Scientist: The surface this nanobody covers on its target, an ester cyclase from a Chloroflexota bacterium, takes in a glycine-containing loop, a helix and nearby strands.

Here is the target: MTSAYRDSVERITKMFSTGDTSTAAAVLAPNYLDHQGLGEPVQGSGGFEDVVAAARRSYDELAVRIVDAVAEGDKIAVRLRWNGRRGGKAVVRETIDLLRLENGKVVEHWGSHLWTSEESAGGAPSQG

And the starting binder: EVQLVESGGGLVQAGGSLRLSCVASGITIENDVLAWYRQPPGNERDWVATIFDTKTRYADSVKGRFTVSRDNAKNTLYLQMNSLEPEDTATYYCWDYWDYIWGQGTLVTVSS

The predicted pose of the binder on its target:
């Protein structure tokens, strides 16, 4: 079960990393609810597509990967690493994200920002 | 470094209007997801409105009265608040979605 949940999250991160959301309905339930959304919750594949578009508009060369994962019951918690570029500078951020699965599809998502580090004259991103 | 600086708050009578500004530096607001939040006295911070690309979203309590917009040339986010009610009294914050950065806030007081 843990590997199947991780596979679902990897498909989500791939949609962020590539911008190709054509398979969103295969991964997300029709009643999917993203509590973080875009400042307020979003729903369904359309809501998810809006979040992907927003992230990719904010940063070039966006790549998202799972750094850590813990699963129990119907939930998986992941630590995600987001890499991209803004204004020609490398940006790294990490988030913690909780997803609930039902019948092999993601039905809910909660997330929170952990930290952001941006390339500057003074330093490189400080976290691995 | 990303900075957001709000202004335009003040005292206004019910039924009046105000326009809040949020000047951004360290980001290009045209390509970003930006939001307004407000914190009524003694209460939690509530979402008001979000703008990204050409799309806008509003809390039910402000729909039809508030308009979020931006001026890309000035790198400034706006919140036009019309038909103000005493319940709109709050400190208003602009917020950068991606970096989780808040401005310092600007106080709006609506008297009855």
């Amino acid at each position: 079960m843990t590997s199947a949940y991780r596979d679902s999250v990897e498909r989500i991160t791939k949609m962020f990393s590539t911008g190709d959301t054509s398979t969103a309905a295969a991964v997300l339930a029709p009643n999917y609810l993203d509590h973080q959304g875009l400042g307020e919750p979003v729903q369904g594949s359309g809501g998810f597509e809006d979040v992907v578009a927003a992230a990719r508009r904010s940063y070039d060369e966006l790549a998202v990967r799972i750094v850590d994962a813990v699963a129990e019951g119907d939930k998986i918690a992941v630590r995600l690493r987001w890499n991209g570029r803004r204004g020609g500078k490398a940006v790294v951020r990490e988030t913690i994200d909780l997803l609930r699965l039902e019948n092999g599809k993601v039905v809910e998502h909660w997330g929170s920002h952990l930290w952001t580090s941006e390339e500057s004259a003074g330093g490189a991103p400080s976290q691995g | 470094e990303v900075q957001l600086v709000e202004s335009g708050g003040g005292l206004v009578q019910a039924g009046g209007s105000l326009r809040l500004s949020c000047v951004a530096s360290g980001i290009t607001i045209e390509n970003d997801v930006l939001a307004w939040y407000r914190q009524p006295p003694g209460n939690e911070r509530d979402w008001v409105a979000t703008i990204f690309d050409t799309k806008t979203r509003y809390a039910d309590s402000v729909k039809g009265r508030f308009t979020v917009s931006r001026d890309n040339a000035k790198n400034t986010l706006y919140l036009q608040m019309n038909s103000l009610e005493p319940e709109d009294t709050a400190t208003y914050y602009c917020w950068d979605y991606w970096d989780y950065i808040w401005g310092q806030g600007t106080l709006v007081t609506v008297s009855s």

Colleague: Numbering runs sequentially along each chain, with no antibody scheme. All structures and binding changes here come from computation rather than laboratory measurement.

Scientist: In the binder's CDR3, W98 rests against target A55, Y59 and R93, and its backbone hydrogen-bonds to R93. Could W98E give a tighter hold?

Colleague: No, a looser hold is predicted. The variant has no reliable placement, so I can only infer that a small acid fills in poorly for the broad ring. The starting design remains the current lead.

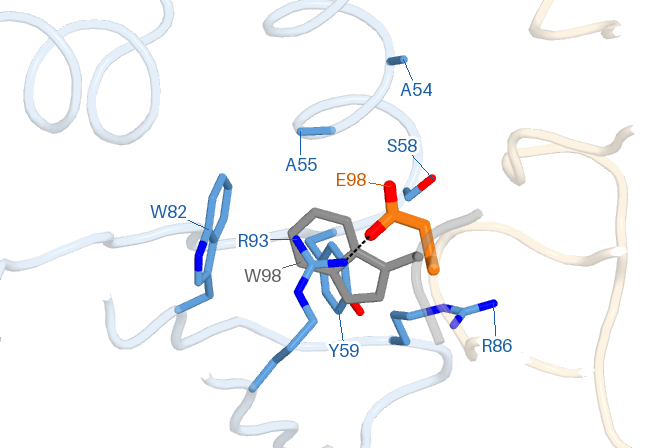
W98E, with the old side chain gray, the new one orange, and target residues including A55, Y59 and R93 blue. Throughout, dashed lines are the polar contacts of just the one model drawn; some don't hold up in repeat predictions, and the text doesn't count them.

Scientist: F52 in CDR2 touches target L38, D50 and A54. Might F52K be expected to bind more poorly?

Colleague: Yes, far more poorly, and how it would sit is uncertain. Lysine probably suits this partly nonpolar patch badly, despite the nearby acid.

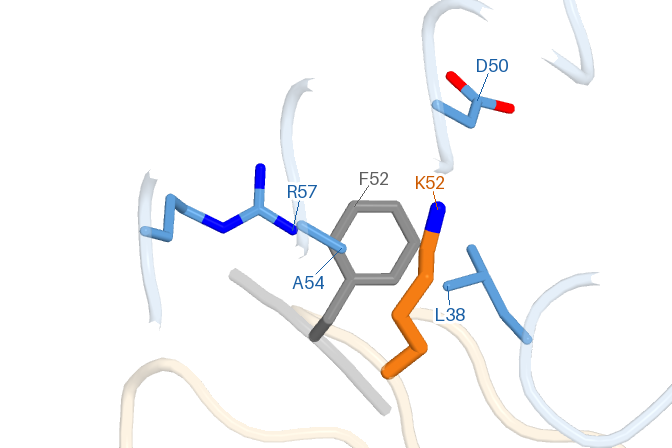
F52K beside target L38, D50, A54 and R57.

Scientist: Next door, binder D53 forms a salt bridge with target R57. Would D53N bind better or worse than the current lead?

Colleague: Neither; the prediction is about the same. Asparagine still lies against that arginine, suggesting the charge pairing is dispensable. Ties aren't carried forward.

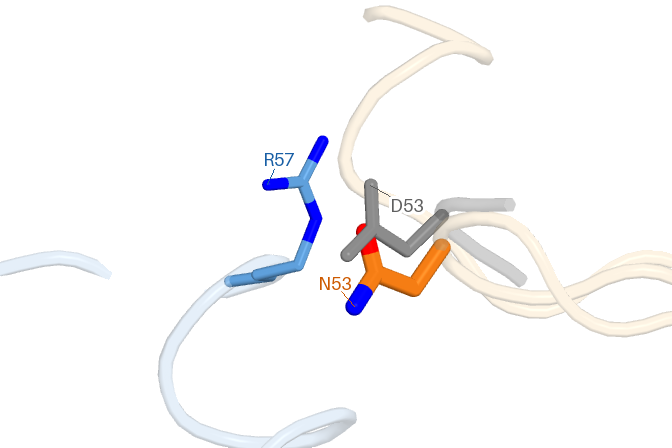
D53N beside target R57.

Scientist: Y97 in CDR3 contacts target G37 and L38, hydrogen-bonding to the G37 backbone. Could Y97G tighten the hold?

Colleague: No, the modelled hold stays similar. Glycine only grazes target R93, but binder R57 gains a salt bridge to target E40, and CDR1's hydrogen bonds rearrange. Either those shifts compensate or the tyrosine contributes little.

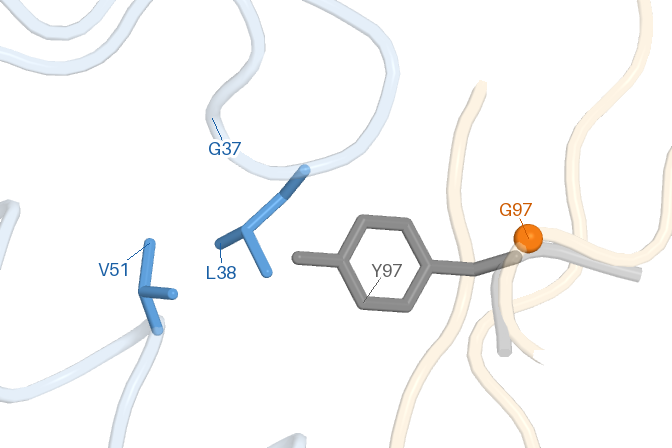
Y97G with target G37, L38 and V51.

Scientist: Back to binder W98, against target A55, Y59 and R93. Might W98Y bind more poorly?

Colleague: Yes, poorer binding is expected. Tyrosine keeps those neighbors, adds target A54 and S58, and hydrogen-bonds to the A55 backbone instead of R93. The contacts don't readily explain the drop; perhaps the larger ring fits better.

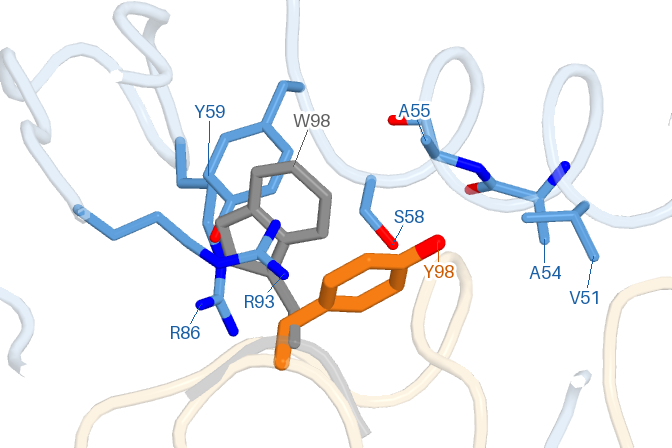
W98Y among target A54, A55, S58, Y59 and R93.

Scientist: At that same patch, would W98D bind better or worse than the current lead?

Colleague: Worse, by the prediction, with no trustworthy bound arrangement. Target arginines are close, but a negative charge apparently cannot make up for the ring.

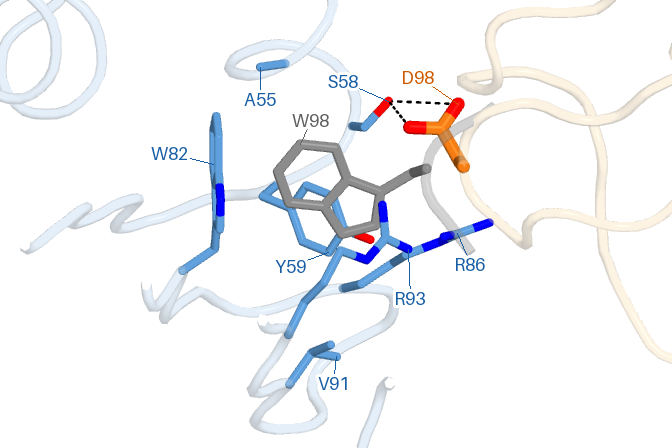
W98D with target A55, Y59, R86 and R93.

Scientist: I27 in CDR1 leans on target R86. Could I27L strengthen the grip?

Colleague: No, the predicted grip is similar. Leucine makes no lasting contact, and binder D32 loses its hydrogen bond to target S58, so both interactions look peripheral.

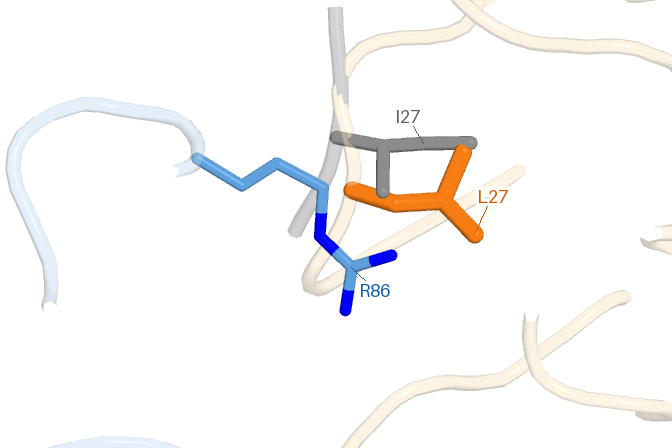
I27L beside target R86.

Scientist: The binder's own R57, in CDR2, touches target E40 and hydrogen-bonds to the backbone of E40 and P41. Might R57H weaken binding?

Colleague: No; computed binding is similar. Histidine stays against E40 without those hydrogen bonds, which suggests they add little.

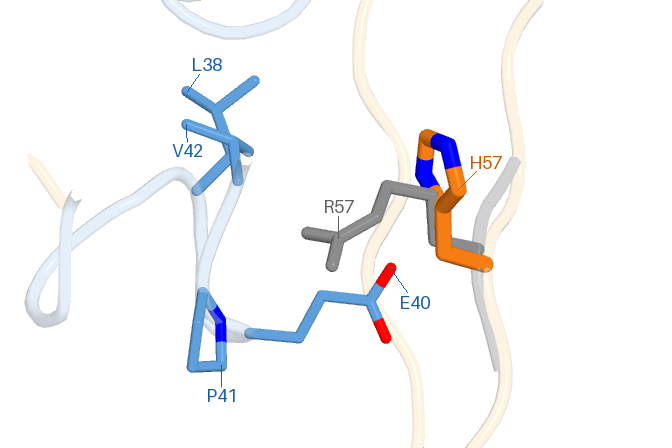
Binder R57H with target L38, E40, P41 and V42.

Scientist: D32 in CDR1 hydrogen-bonds to target S58. Would D32E bind better or worse?

Colleague: About the same is expected. Glutamate keeps that bond and adds a salt bridge to target R86. The cost of ordering and desolvating the longer side chain may cancel the gain.

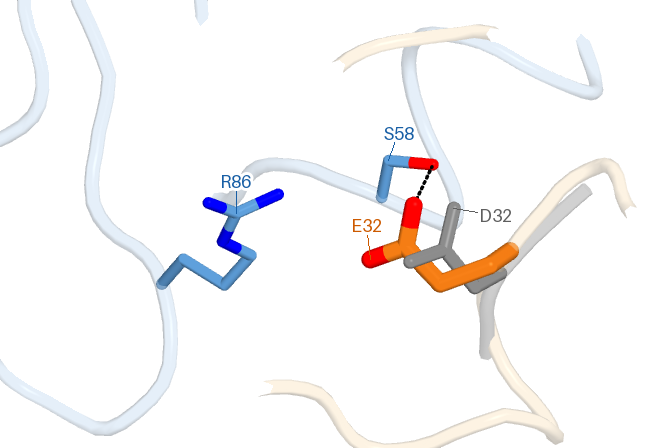
D32E with target S58 and R86.

Scientist: Its neighbor N31 lies against target R57, with backbone hydrogen bonding to target S58. Could N31L give a tighter hold?

Colleague: Yes, a tighter hold is predicted. Leucine still touches R57 and bonds to S58 through its backbone, though the backbone-to-backbone link is absent at this step. It may sit better against the arginine's nonpolar stem. The N31L variant becomes the current lead.

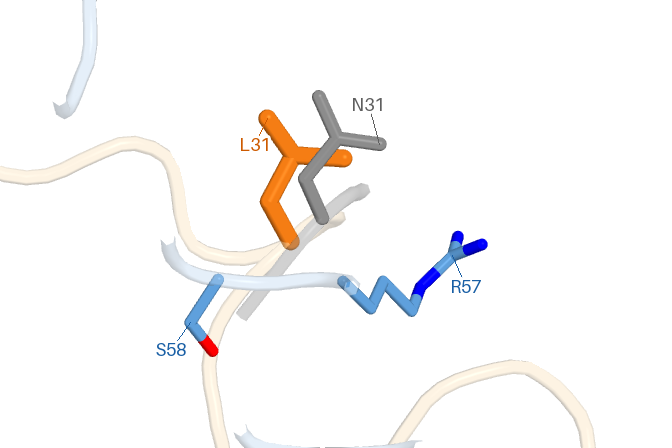
N31L beside target R57 and S58.

Scientist: In that lead, D99 in CDR3 has a salt bridge to target R86 and hydrogen-bonds to target T116 and, through its backbone, H113. Might D99R bind more poorly?

Colleague: Yes, far poorer binding is expected. Arginine pairs with target E118 but brings positive charge close to R86. Binder T28 and D32 pick up interactions with R86, apparently too little to replace what the aspartate provides.

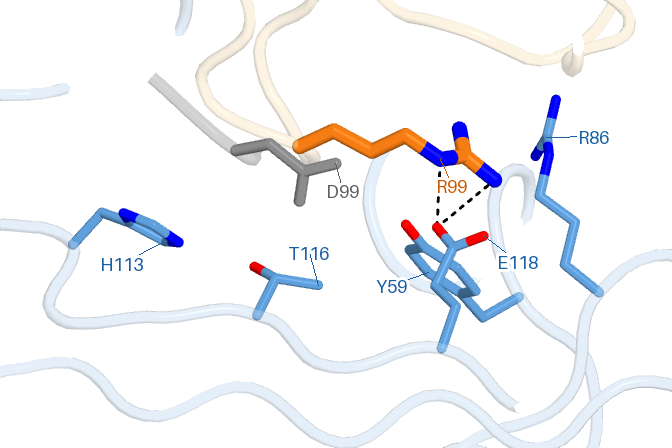
D99R with target R86, H113, T116 and E118.

Scientist: Binder W98 now nestles among target A54, A55, S58, Y59 and R93, hydrogen-bonding to S58 and R93. Would W98K do better or worse?

Colleague: Far worse in the prediction, which settles on no dependable pose. Lysine lacks the flat ring and may also be repelled by R93.

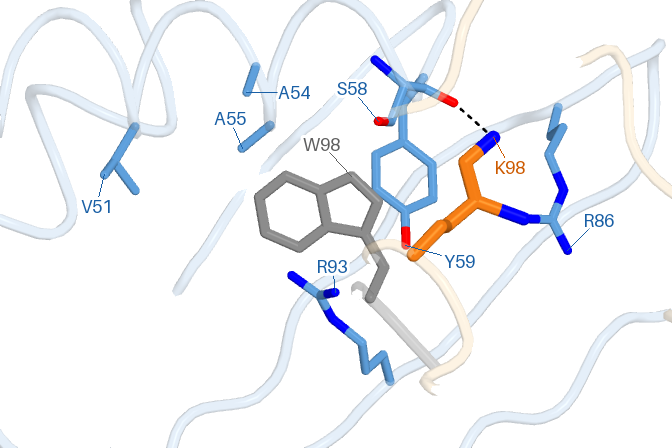
W98K among target A54, A55, S58, Y59 and R93.

Scientist: Binder Y97 still lies on target G37 and L38, bonded to the G37 backbone. Could Y97R tighten the hold?

Colleague: Yes, the predicted hold is far tighter. Arginine keeps the G37 bond and reaches target Q36, touching it and hydrogen-bonding to it, while binder I27 regains contact with target R86. That polar reach plausibly outweighs the like charge of target R93 nearby. The current lead now carries N31L and Y97R.

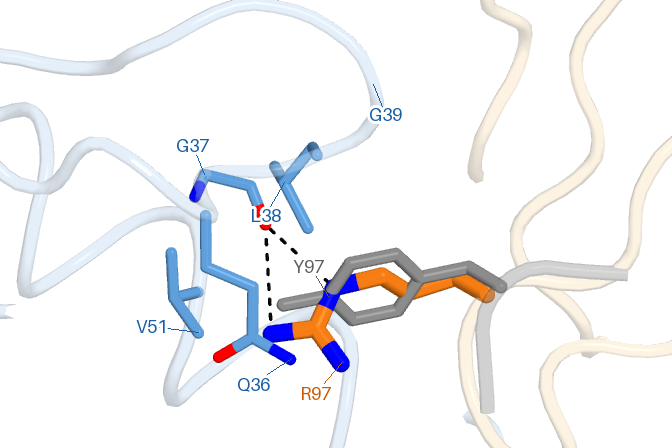
Y97R along target Q36, G37, L38 and G39.

Scientist: Binder D99 retains its links to target R86, H113 and T116. Might D99N be expected to bind more poorly?

Colleague: Yes, much more poorly. Asparagine keeps only the T116 hydrogen bond, and binder L31 comes off target R57. Binder D32 pairs with R86 without rescuing the design. Since the shape barely changes, the negative charge at 99 seems important.

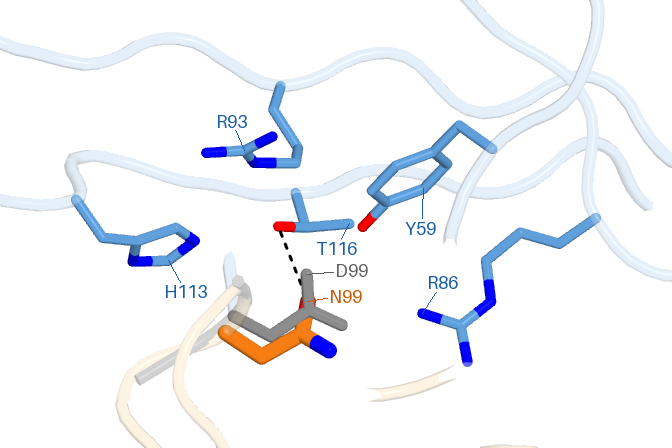
D99N with target R86, H113 and T116.

Scientist: W95 in CDR3 rests on target G39. Would W95I bind better or worse than the current lead?

Colleague: Far worse, as modelled. Isoleucine has no stable contact with the target, and binder R97 loses its hydrogen bond to target Q36. The tryptophan may both cover the loop and position that arginine.

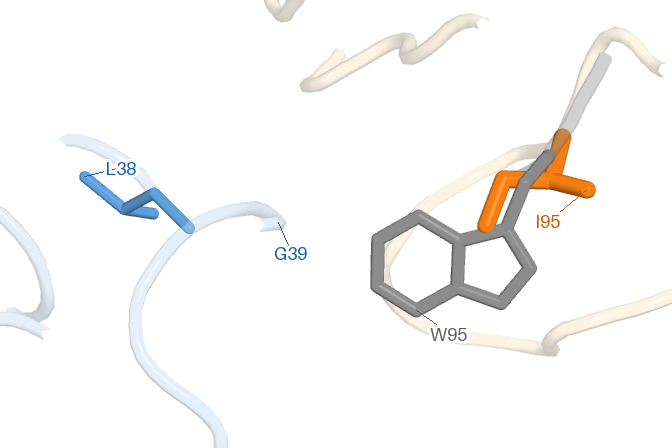
W95I beside target L38 and G39.

Scientist: Y100, also in CDR3, touches target H113 and hydrogen-bonds to target Q36. Could Y100Q give a firmer grip?

Colleague: No, a looser one is predicted. Glutamine still meets H113 but misses Q36, and the backbone bond to H113 passes from binder D99 to W98. The ring probably helps span the two target residues.

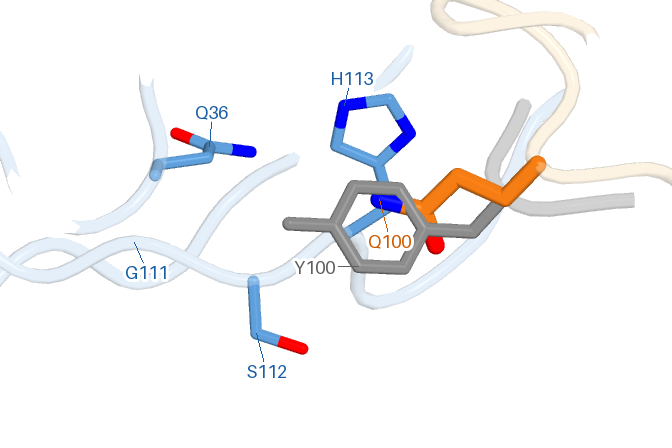
Y100Q with target Q36, G111, S112 and H113.

Scientist: Binder F52 now touches just target L38. Might F52I bind more poorly?

Colleague: Yes, far poorer binding is expected. Isoleucine contacts target L38 and D50, but binder W95 leaves target G39, R97 loses its bond to target Q36, and L31 loses its backbone-to-backbone bond with target S58. The ring may help seat the whole binder.

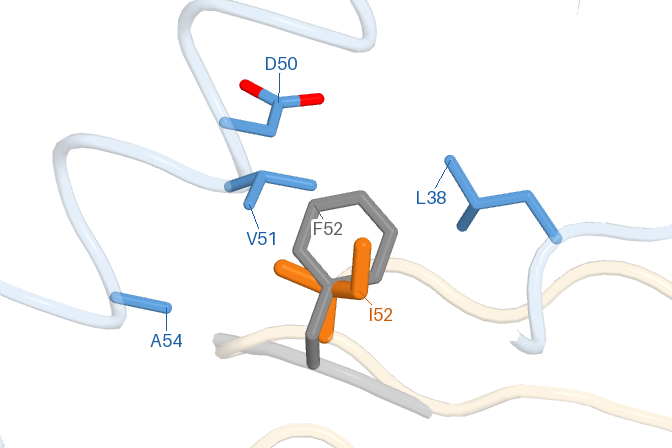
F52I, with the old binder laid onto the new pose, beside target L38, D50, V51 and A54.

Scientist: Which design comes out best overall?

Colleague: The one with the replacements N31L and Y97R. It is predicted to bind far better than the start, with a confidently modelled interface.

Its sequence is: EVQLVESGGGLVQAGGSLRLSCVASGITIELDVLAWYRQPPGNERDWVATIFDTKTRYADSVKGRFTVSRDNAKNTLYLQMNSLEPEDTATYYCWDRWDYIWGQGTLVTVSS

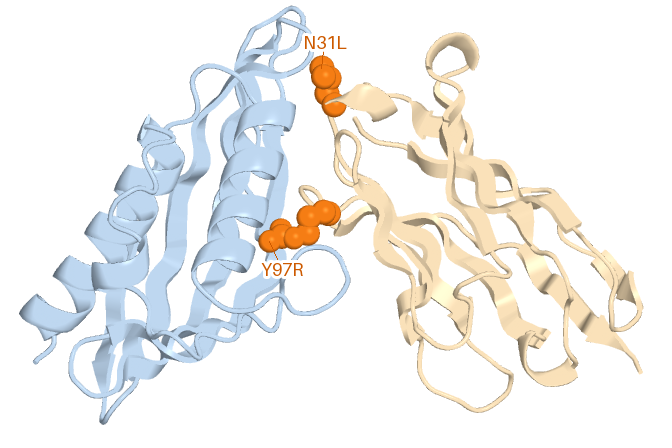
The whole final complex, with the target pale blue, the binder pale orange and the side chains that differ from the start as orange spheres.

Scientist: So what does this target want from a binder?

Colleague: The predictions favor an interface carried largely by CDR3: tryptophan at 95 over target G39, arginine at 97 reaching target Q36 and G37, tryptophan at 98 between the target's helix and R93, aspartate at 99 paired with target R86, and tyrosine at 100 spanning target Q36 and H113. Elsewhere they favor phenylalanine at 52 on target L38 and leucine at 31 against target R57.

Binder positions 27, 32, 53 and 57 tolerate the replacements tried, without gain. The predictions argue against trading the rings at 52, 95, 98 or 100 for smaller or charged side chains, and against neutralizing or reversing the charge at 99. They also give little reason to pursue a new salt bridge at the expense of these contacts.